# Redesigning a minibinder against a Paraprevotella DUF306 protein

A methionine sat on one of the target's helices, offering a flexible, greasy side chain beside a leucine and a phenylalanine, with arginines and a lysine close by. The target was a DUF306 domain-containing protein from Paraprevotella, possibly just one domain of it, and the binder was a 72-residue design with three helices.

Target sequence: MMKRACLMAALMAATAFITIGCQNDTESRIAGIYEHPALPGQTFEFHADHTFMNTTGAGTMDCIIKHPGTWKVDGDSLIIANDIQNTTYEFGDSITEENKTLVKELFERMAQKRPERTAFKIIDVDEKMLSLEKNGQITTYVRTDSLNR

Starting binder: EEEEEEESSEDYQEKIRKKAKKLAKKLLKRLGVKDDDNKDALKQLYKILVNQIQAFGMDDDALEDLLEDADE

Here is the predicted structure of the unmutated complex.
């Protein structure tokens, strides 16, 4: 009786390890920095500690917007929990005060129209790219972090 | 058909850019920004919109709703 209960507990623990290992492997493959295929300076950062950062305008724009959050993999889904309240804006000298207001108004409106969580279907991931599907549209982001070293 | 996927991906991104540009124009008009410098603002704003649409995962319905709100 007690030996069988210990065996059952060991089996359950081993099963949990296998499940955790599969999710960690997928998350390890995804973790990295990716750039939008057509918009330089638009990046997704999926950090190993499960923090997320989206950056737009890095490099050539007079406006840099950083949108933090967290991310995880759940099955075939990449789930981003958006922390909209901690969005930061950095404006250069070329942007007008009217356009600063426009940018902030836009982001507030967009936040009102989206859920706090965004789910993508993971189509593929390798050392060069991450392909995500949302609403029937597939976008293939290009990995730009340490794997290109 | 294989060409469709490659062409579809480029077509999708161009579609998003066009919708983002249209949205930026509508929001500039709604906020009363009618300066001759609107072209630079629209360019910067559309890049921001494309990034945010994809980062937030907005679907076509949410994007069309945002465009309709901007029309008012």
């Amino acid at each position: 009786m007690m030996k069988r209960a210990c065996l059952m507990a060991a089996l359950m623990a081993a099963t949990a390890f296998i499940t955790i290992g599969c999710q960690n492997d997928t998350e390890s493959r995804i973790a990295g920095i990716y750039e939008h295929p057509a918009l330089p300076g638009q990046t997704f950062e999926f950090h190993a500690d499960h923090t997320f950062m989206n950056t737009t305008g890095a490099g050539t724009m007079d406006c840099i917007i950083k949108h933090p959050g967290t991310w995880k993999v759940d099955g075939d889904s990449l789930i981003i929990a958006n922390d909209i309240q901690n969005t930061t804006y950095e404006f250069g000298d070329s942007i007008t005060e009217e356009n600063k207001t426009l940018v902030k108004e836009l982001f507030e409106r967009m936040a009102q129209k989206r859920p706090e969580r965004t789910a993508f279907k993971i189509i593929d991931v390798d050392e060069k790219m991450l392909s995500l599907e949302k609403n029937g549209q597939i976008t293939t982001y290009v990995r730009t972090d340490s794997l290109n070293r | 058909e294989e060409e469709e996927e490659e062409e579809s991906s480029e077509d999708y991104q161009e579609k998003i850019r066009k919708k983002a540009k249209k949205l930026a124009k509508k929001l500039l008009k709604r906020l009363g920004v009618k300066d001759d410098d609107n072209k630079d603002a629209l360019k910067q704003l559309y890049k921001i919109l494309v990034n945010q649409i994809q980062a937030f995962g907005m679907d076509d319905d949410a994007l069309e709703d945002l465009l309709e709100d901007a029309d008012e």

All the structures and binding changes here were predicted by a computational model, and none was observed in an experiment.

That methionine was the target's Met110. At the start, the binder's Leu49, Gln52 and Leu66 rested against it, while the binder's second helix also reached across to the target's strands. Each trial introduced mutations into the best binder so far, called the parent, and was compared with it.

## Trial 1: glutamine 13 to glutamate

Adding this negative charge to the binder's first helix was predicted to be neutral, so the parent stayed. Gln13 had no consistent contact with the target. The variant could not be placed with confidence, leaving the glutamate's surroundings uncertain.

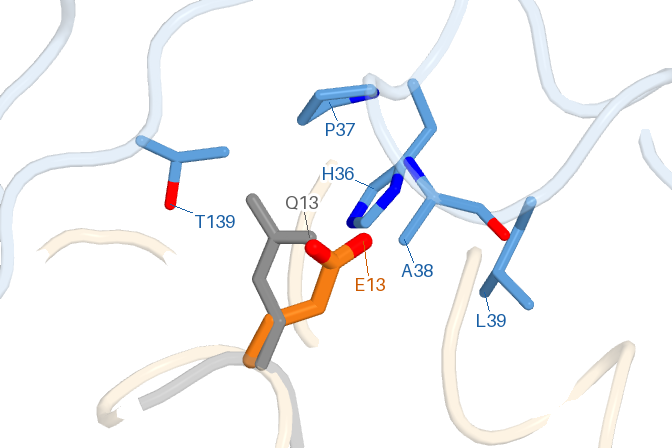
Glutamine 13 to glutamate, overlaid on the parent's pose near target His36, Leu39 and Thr139, with the old side chain gray, the new one orange and target residues blue. The close-ups each come from a single predicted structure, whose polar contacts are dashed; the text goes by what most predictions agree on, which may be fewer bonds.

## Trial 2: leucine 31 to glutamine, alanine 41 to leucine, methionine 58 to phenylalanine

Together these mutations were predicted to be beneficial, and all were carried forward. Gln31 kept the leucine's contact with target Leu102 and added a hydrogen bond to target Glu105. Ala41 had only grazed target Asn99, whereas Leu41 lay against both Asn99 and Leu102.

In a binder loop, Phe58 settled against target Met110, Lys113 and Arg114, where the methionine had made little contact. An aromatic ring can suit both methionine and the long stems of basic side chains. Fuller packing probably helped, though no mutation could be credited alone.

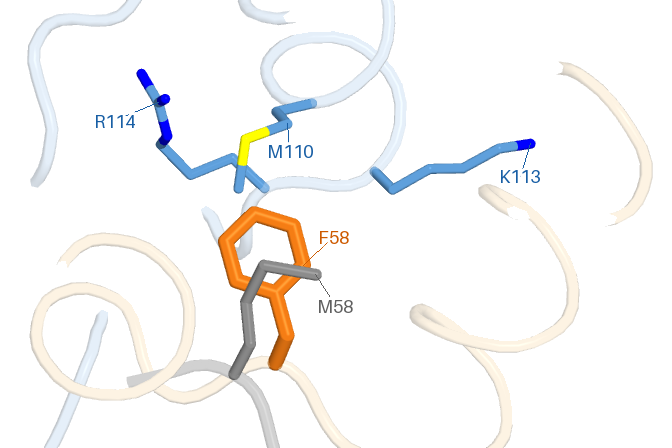
Methionine 58 to phenylalanine, with target Met110, Lys113 and Arg114.

## Trial 3: glutamine 13 to aspartate, lysine 47 to tyrosine, leucine 66 to valine

The prediction for this set was neutral, and it was not kept. Asp13 touched target Gln137, as the parent's glutamine now did. Tyr47 leaned on target Pro40, where the lysine had only brushed target Leu39. The shorter Val66 held target Met110 and Lys113 but lost Arg109.

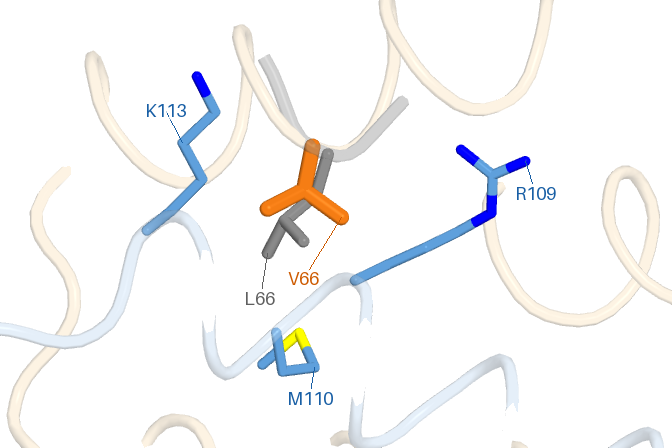
Leucine 66 to valine, with target Arg109, Met110 and Lys113.

## Trial 4: glutamine 13 to alanine

Trimming this side chain was also predicted to be neutral, leaving the parent in place. Alanine gave up most of the contact with target Gln137, suggesting that it contributed little.

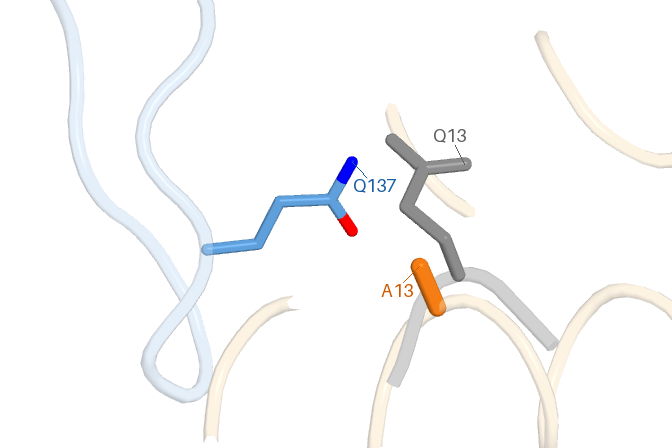
Glutamine 13 to alanine, with target Gln137.

## Trial 5: lysine 47 to leucine

Leucine here was predicted to make no real difference and was set aside. The lysine had scarcely reached target Leu39, and its hydrophobic replacement found no lasting partner.

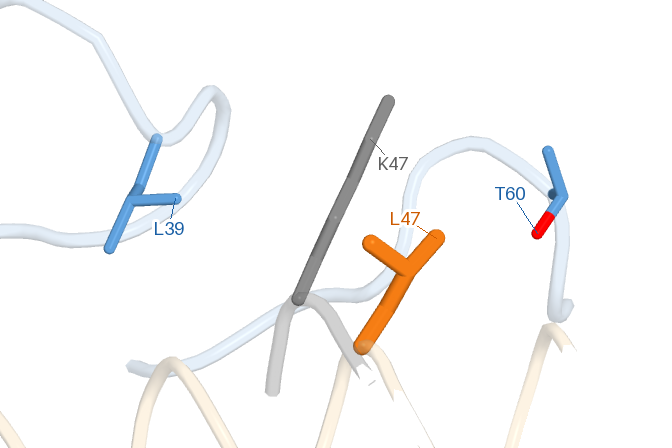
Lysine 47 to leucine, with target Leu39 and Thr60.

## Trial 6: glutamine 52 to leucine, leucine 66 to valine

This pair was predicted to be beneficial and gave a new parent. Gln52 had hydrogen-bonded to target Asn54, Thr56, His67 and Arg114. Leu52 surrendered those bonds but stayed against target Phe107 and Met110, while the binder's Phe56 gained contact with target Ile84 and Phe107. Val66 preserved the leucine's contacts with target Arg109, Met110 and Lys113.

Burying an amide means stripping away its water, a cost that hydrogen bonds may not repay. Leucine plausibly suited this greasy spot better, although it was not tested alone.

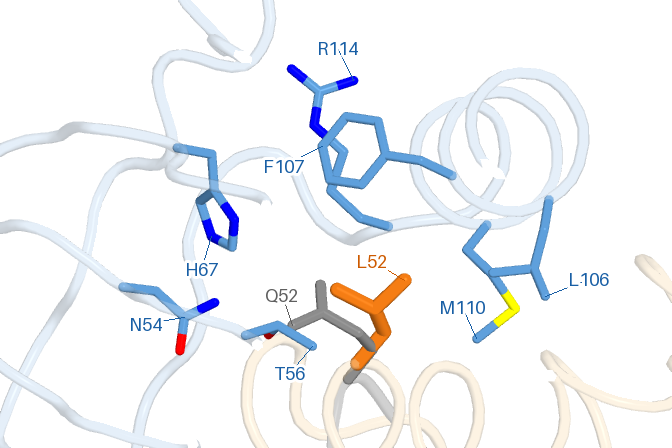
Glutamine 52 to leucine, with target Asn54, Thr56, His67, Phe107, Met110 and Arg114.

## Trial 7: serine 9 to proline, tyrosine 12 to arginine, aspartate 59 to serine

The combination was predicted to be strongly deleterious and was dropped. Tyr12 had hydrogen-bonded to target Asn135 and lain against it and Gln137. The binder's Ser9 and Asp59 had only skimmed that region. No reliable pose emerged, so losing the ring or straining the first helix with proline remained only possible causes.

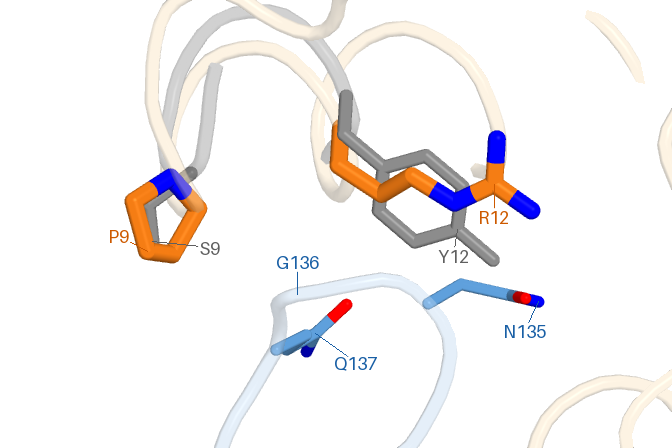
Tyrosine 12 to arginine and serine 9 to proline, with target Asn135, Gly136 and Gln137.

## Trial 8: leucine 28 to methionine

Methionine was predicted to be beneficial here and joined the parent. Both side chains made only glancing contact with target Leu102, and the binder's Ile48 lost its contact with target Leu106. The contacts did not explain the gain.

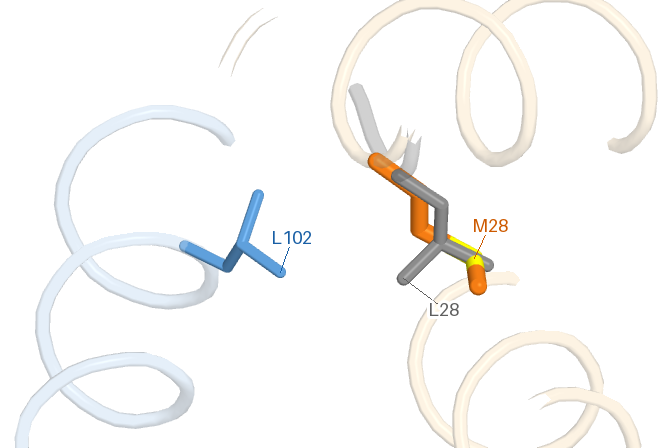
Leucine 28 to methionine, with target Leu102.

## Trial 9: isoleucine 48 to leucine, leucine 63 to glutamine, valine 66 to leucine

These mutations were predicted to be deleterious, and the parent stood. Leu48 added target Ala58, Ile65 and Leu106 to the isoleucine's partners, Thr56 and Val103. However, Gln63 abandoned the leucine's contact with target Met110, and Leu66 lost target Arg109. Removing hydrophobic cover from Met110 may have outweighed the extra packing elsewhere.

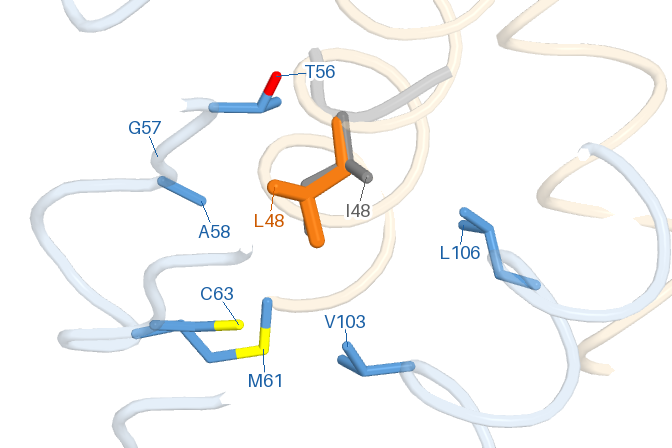
Isoleucine 48 to leucine, with target Thr56, Ala58, Met61, Val103 and Leu106.

## Trial 10: lysine 47 to alanine

The alanine was predicted to be neutral and was not retained. Neither residue engaged the target consistently, which fit the earlier indifference at this position.

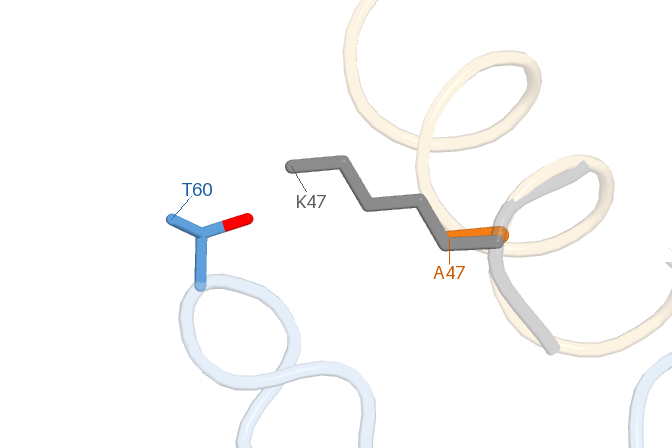
Lysine 47 to alanine, with target Thr60.

## Trial 11: serine 9 to threonine

A neutral prediction for threonine left the parent unchanged. Ser9 had by now formed a hydrogen bond with target Gln137, which Thr9 merely brushed. That bond was apparently dispensable.

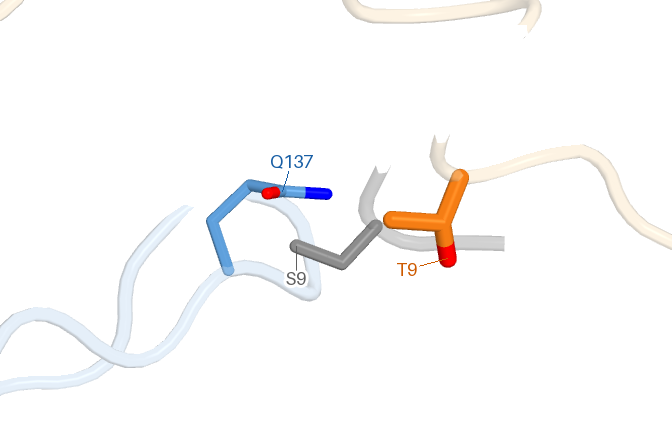
Serine 9 to threonine, with target Gln137.

## Trial 12: phenylalanine 58 to tryptophan, aspartate 69 to tryptophan

The tryptophans were predicted to be severely deleterious and were discarded. Trp58 stayed against target Met110, Lys113 and Arg114 and hydrogen-bonded to the Lys113 backbone, but lost Phe58's contact with target Pro115 and its backbone bond to target Asn135.

Trp69 lay along target Glu105, Leu106 and Arg109, giving up Asp69's salt bridge to Lys113 and backbone bond to Arg109. Extra bulk and the lost charge pairing were both plausible culprits.

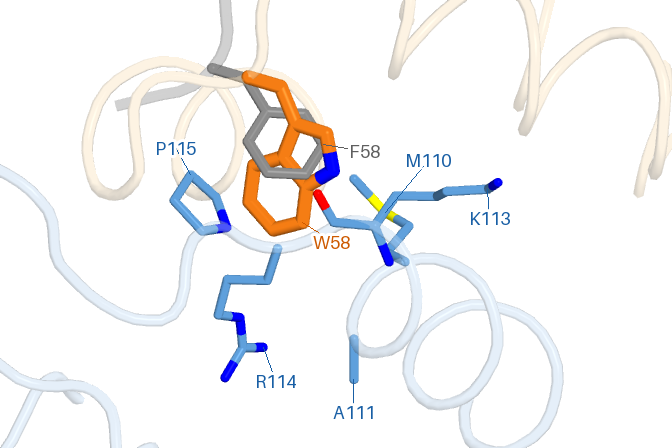
Phenylalanine 58 to tryptophan, with target Met110, Lys113, Arg114 and Pro115.

## Trial 13: glutamate 5 to arginine, glutamine 44 to glycine, valine 50 to leucine

Predicted to be beneficial, this trio became part of the parent. Position 5 stayed clear of the target, and Leu50 met target Leu39 as valine had. Gly44 lost the glutamine's packing against target Thr60 and Met61, along with its hydrogen bond to the Thr60 backbone.

Elsewhere, the binder's Leu41 gained contact with target Leu102, and its Asn51 bonded to the backbone of target Gln42. Removing a side chain may have let the second helix seat better, but the contributions could not be separated.

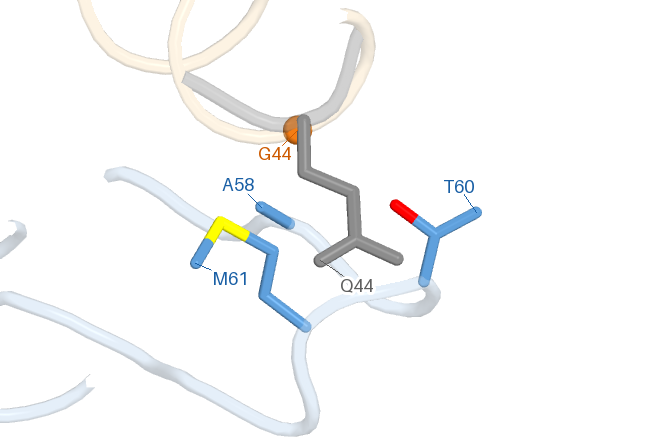
Glutamine 44 to glycine, with target Ala58, Thr60 and Met61.

## Trial 14: isoleucine 48 to leucine, glutamine 54 to aspartate, aspartate 59 to serine

The set was predicted to be neutral and went no further. The binder's Gln54 had hydrogen-bonded to target Thr139 and Tyr141. Asp54 kept Tyr141, exchanged Thr139 for target Gln42 and formed a salt bridge with target Lys134, perhaps an even trade. Leu48 swapped target Ala58 for Ile65, and position 59 still only grazed target Asn135.

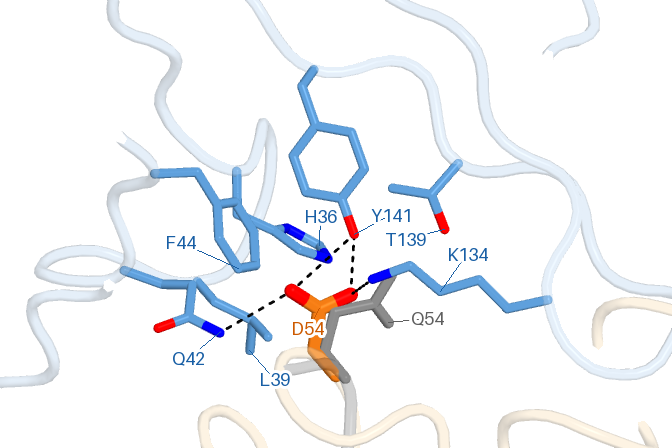
Glutamine 54 to aspartate, with target His36, Gln42, Lys134, Thr139 and Tyr141.

## Trial 15: leucine 52 to alanine, alanine 62 to leucine

A strongly deleterious effect was predicted, and the pair was rejected. Ala52 still touched target Phe107 and Met110, but a methyl group probably filled that space poorly. Leu62 reached target Pro115 where alanine had no stable contact, and it could also have disturbed the fit.

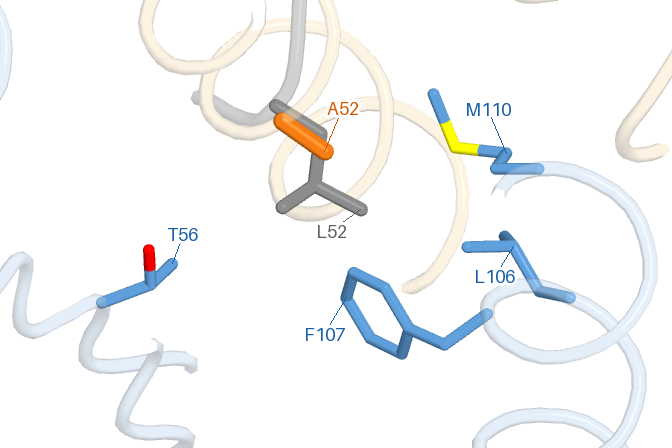
Leucine 52 to alanine, with target Thr56, Leu106, Phe107 and Met110.

## Trial 16: leucine 45 to proline, phenylalanine 58 to tyrosine, aspartate 65 to tyrosine

This variant was predicted to be highly deleterious and was not adopted. In the parent, Leu45 had covered target Leu102 and Leu106, Phe58 had rested on target Met110, Lys113 and Arg114, and Asp65 had touched target Lys113. The variant's placement was uncertain. Proline within the second helix was a natural suspect, since it cannot donate a backbone hydrogen bond, but the tyrosines could not be cleared.

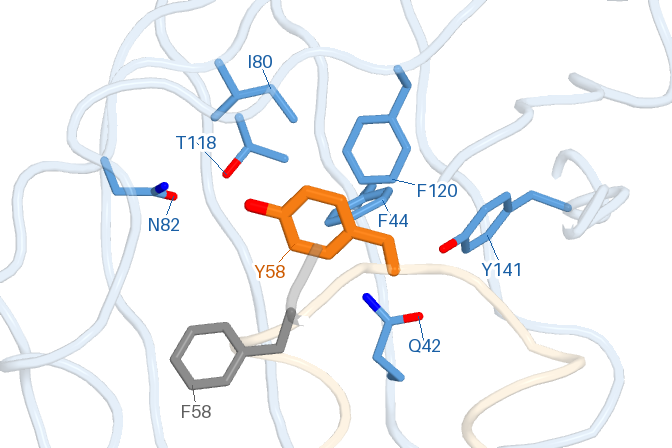
Phenylalanine 58 to tyrosine, overlaid on the parent's pose, with target Gln42, Phe44, Asn82, Thr118, Phe120 and Tyr141.

## Trial 17: aspartate 59 to serine

Alone, this loop mutation was predicted to be neutral, so the parent remained. Both residues hardly reached target Asn135. That pointed toward position 9 or 12 as the source of the loss in trial 7.

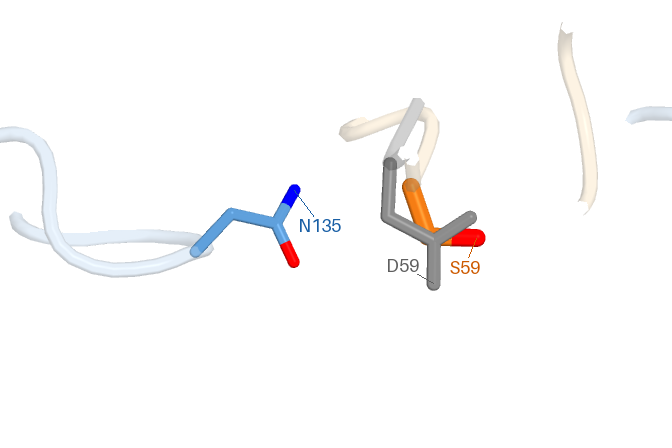
Aspartate 59 to serine, with target Asn135.

## Trial 18: isoleucine 48 to leucine

Leucine by itself was predicted to be neutral and was not taken up. It kept target Ala58, Val103 and Leu106 while trading Thr56 for Ile65. Either isomer seemed to suit the patch, shifting suspicion in trial 9 toward positions 63 and 66.

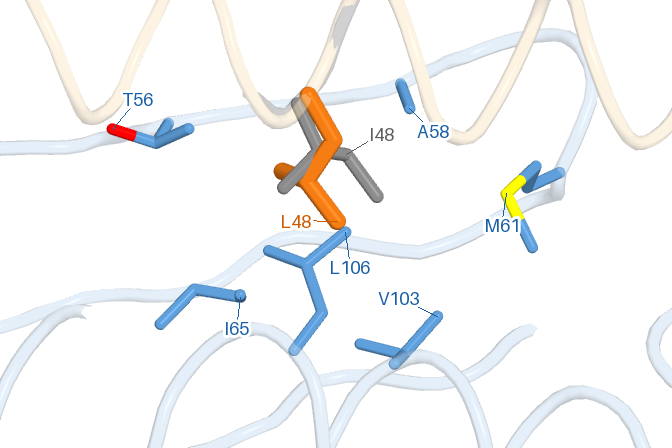
Isoleucine 48 to leucine, with target Thr56, Ala58, Ile65, Val103 and Leu106.

## Trial 19: alanine 70 to lysine

Lysine in the third helix was predicted to be deleterious and was left out. Like alanine, it only skimmed target Arg109, but the neighboring binder Asp69 lost its salt bridge with target Lys113. A positive charge may have been unwelcome beside this basic stretch.

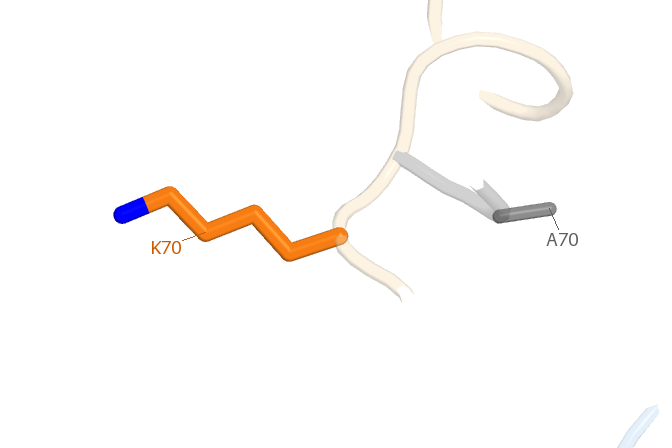
Alanine 70 to lysine, with the parent overlaid on the variant's pose and no target residue close enough to draw.

## What this target wanted from a binder

The best design came from trial 13, with a confidently modelled interface and far better predicted binding than the start. It carried Arg5, Met28, Gln31, Leu41, Gly44, Leu50, Leu52, Phe58 and Val66.

Final binder: EEEEREESSEDYQEKIRKKAKKLAKKLMKRQGVKDDDNKDLLKGLYKILLNLIQAFGFDDDALEDVLEDADE

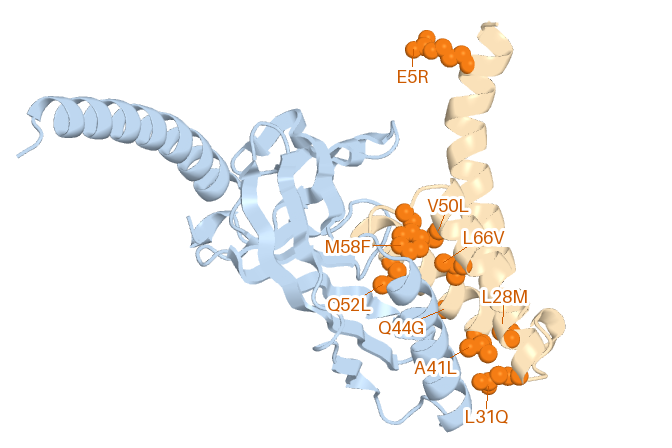
The final complex, with the target pale blue, the binder pale orange and side chains that differ from the start as orange spheres.

The predictions favored hydrophobic cover along the target helix running from Leu102 to Met110. Binder Leu41, Leu45 and Ile48 covered the first part, with leucine serving equally well at 48. Binder Leu49, Leu52, Phe58, Leu63 and Val66 surrounded Met110. The binder's Phe56 reached across to target His67, Asn82 and Ile84, though it was never varied.

Polar residues fitted around this core. Binder Asn51 bonded to target Gln42, Gln54 to target Thr139 and Tyr141, and Asp69 paired with target Lys113. Binder positions 13, 47 and 59 appeared tolerant.

The predictions argued against lysine at binder position 70. More tentatively, because these mutations came in groups, they disfavored helical prolines, replacing Tyr12, shrinking Leu52, making position 63 polar, enlarging Phe58 and removing the acid at 69.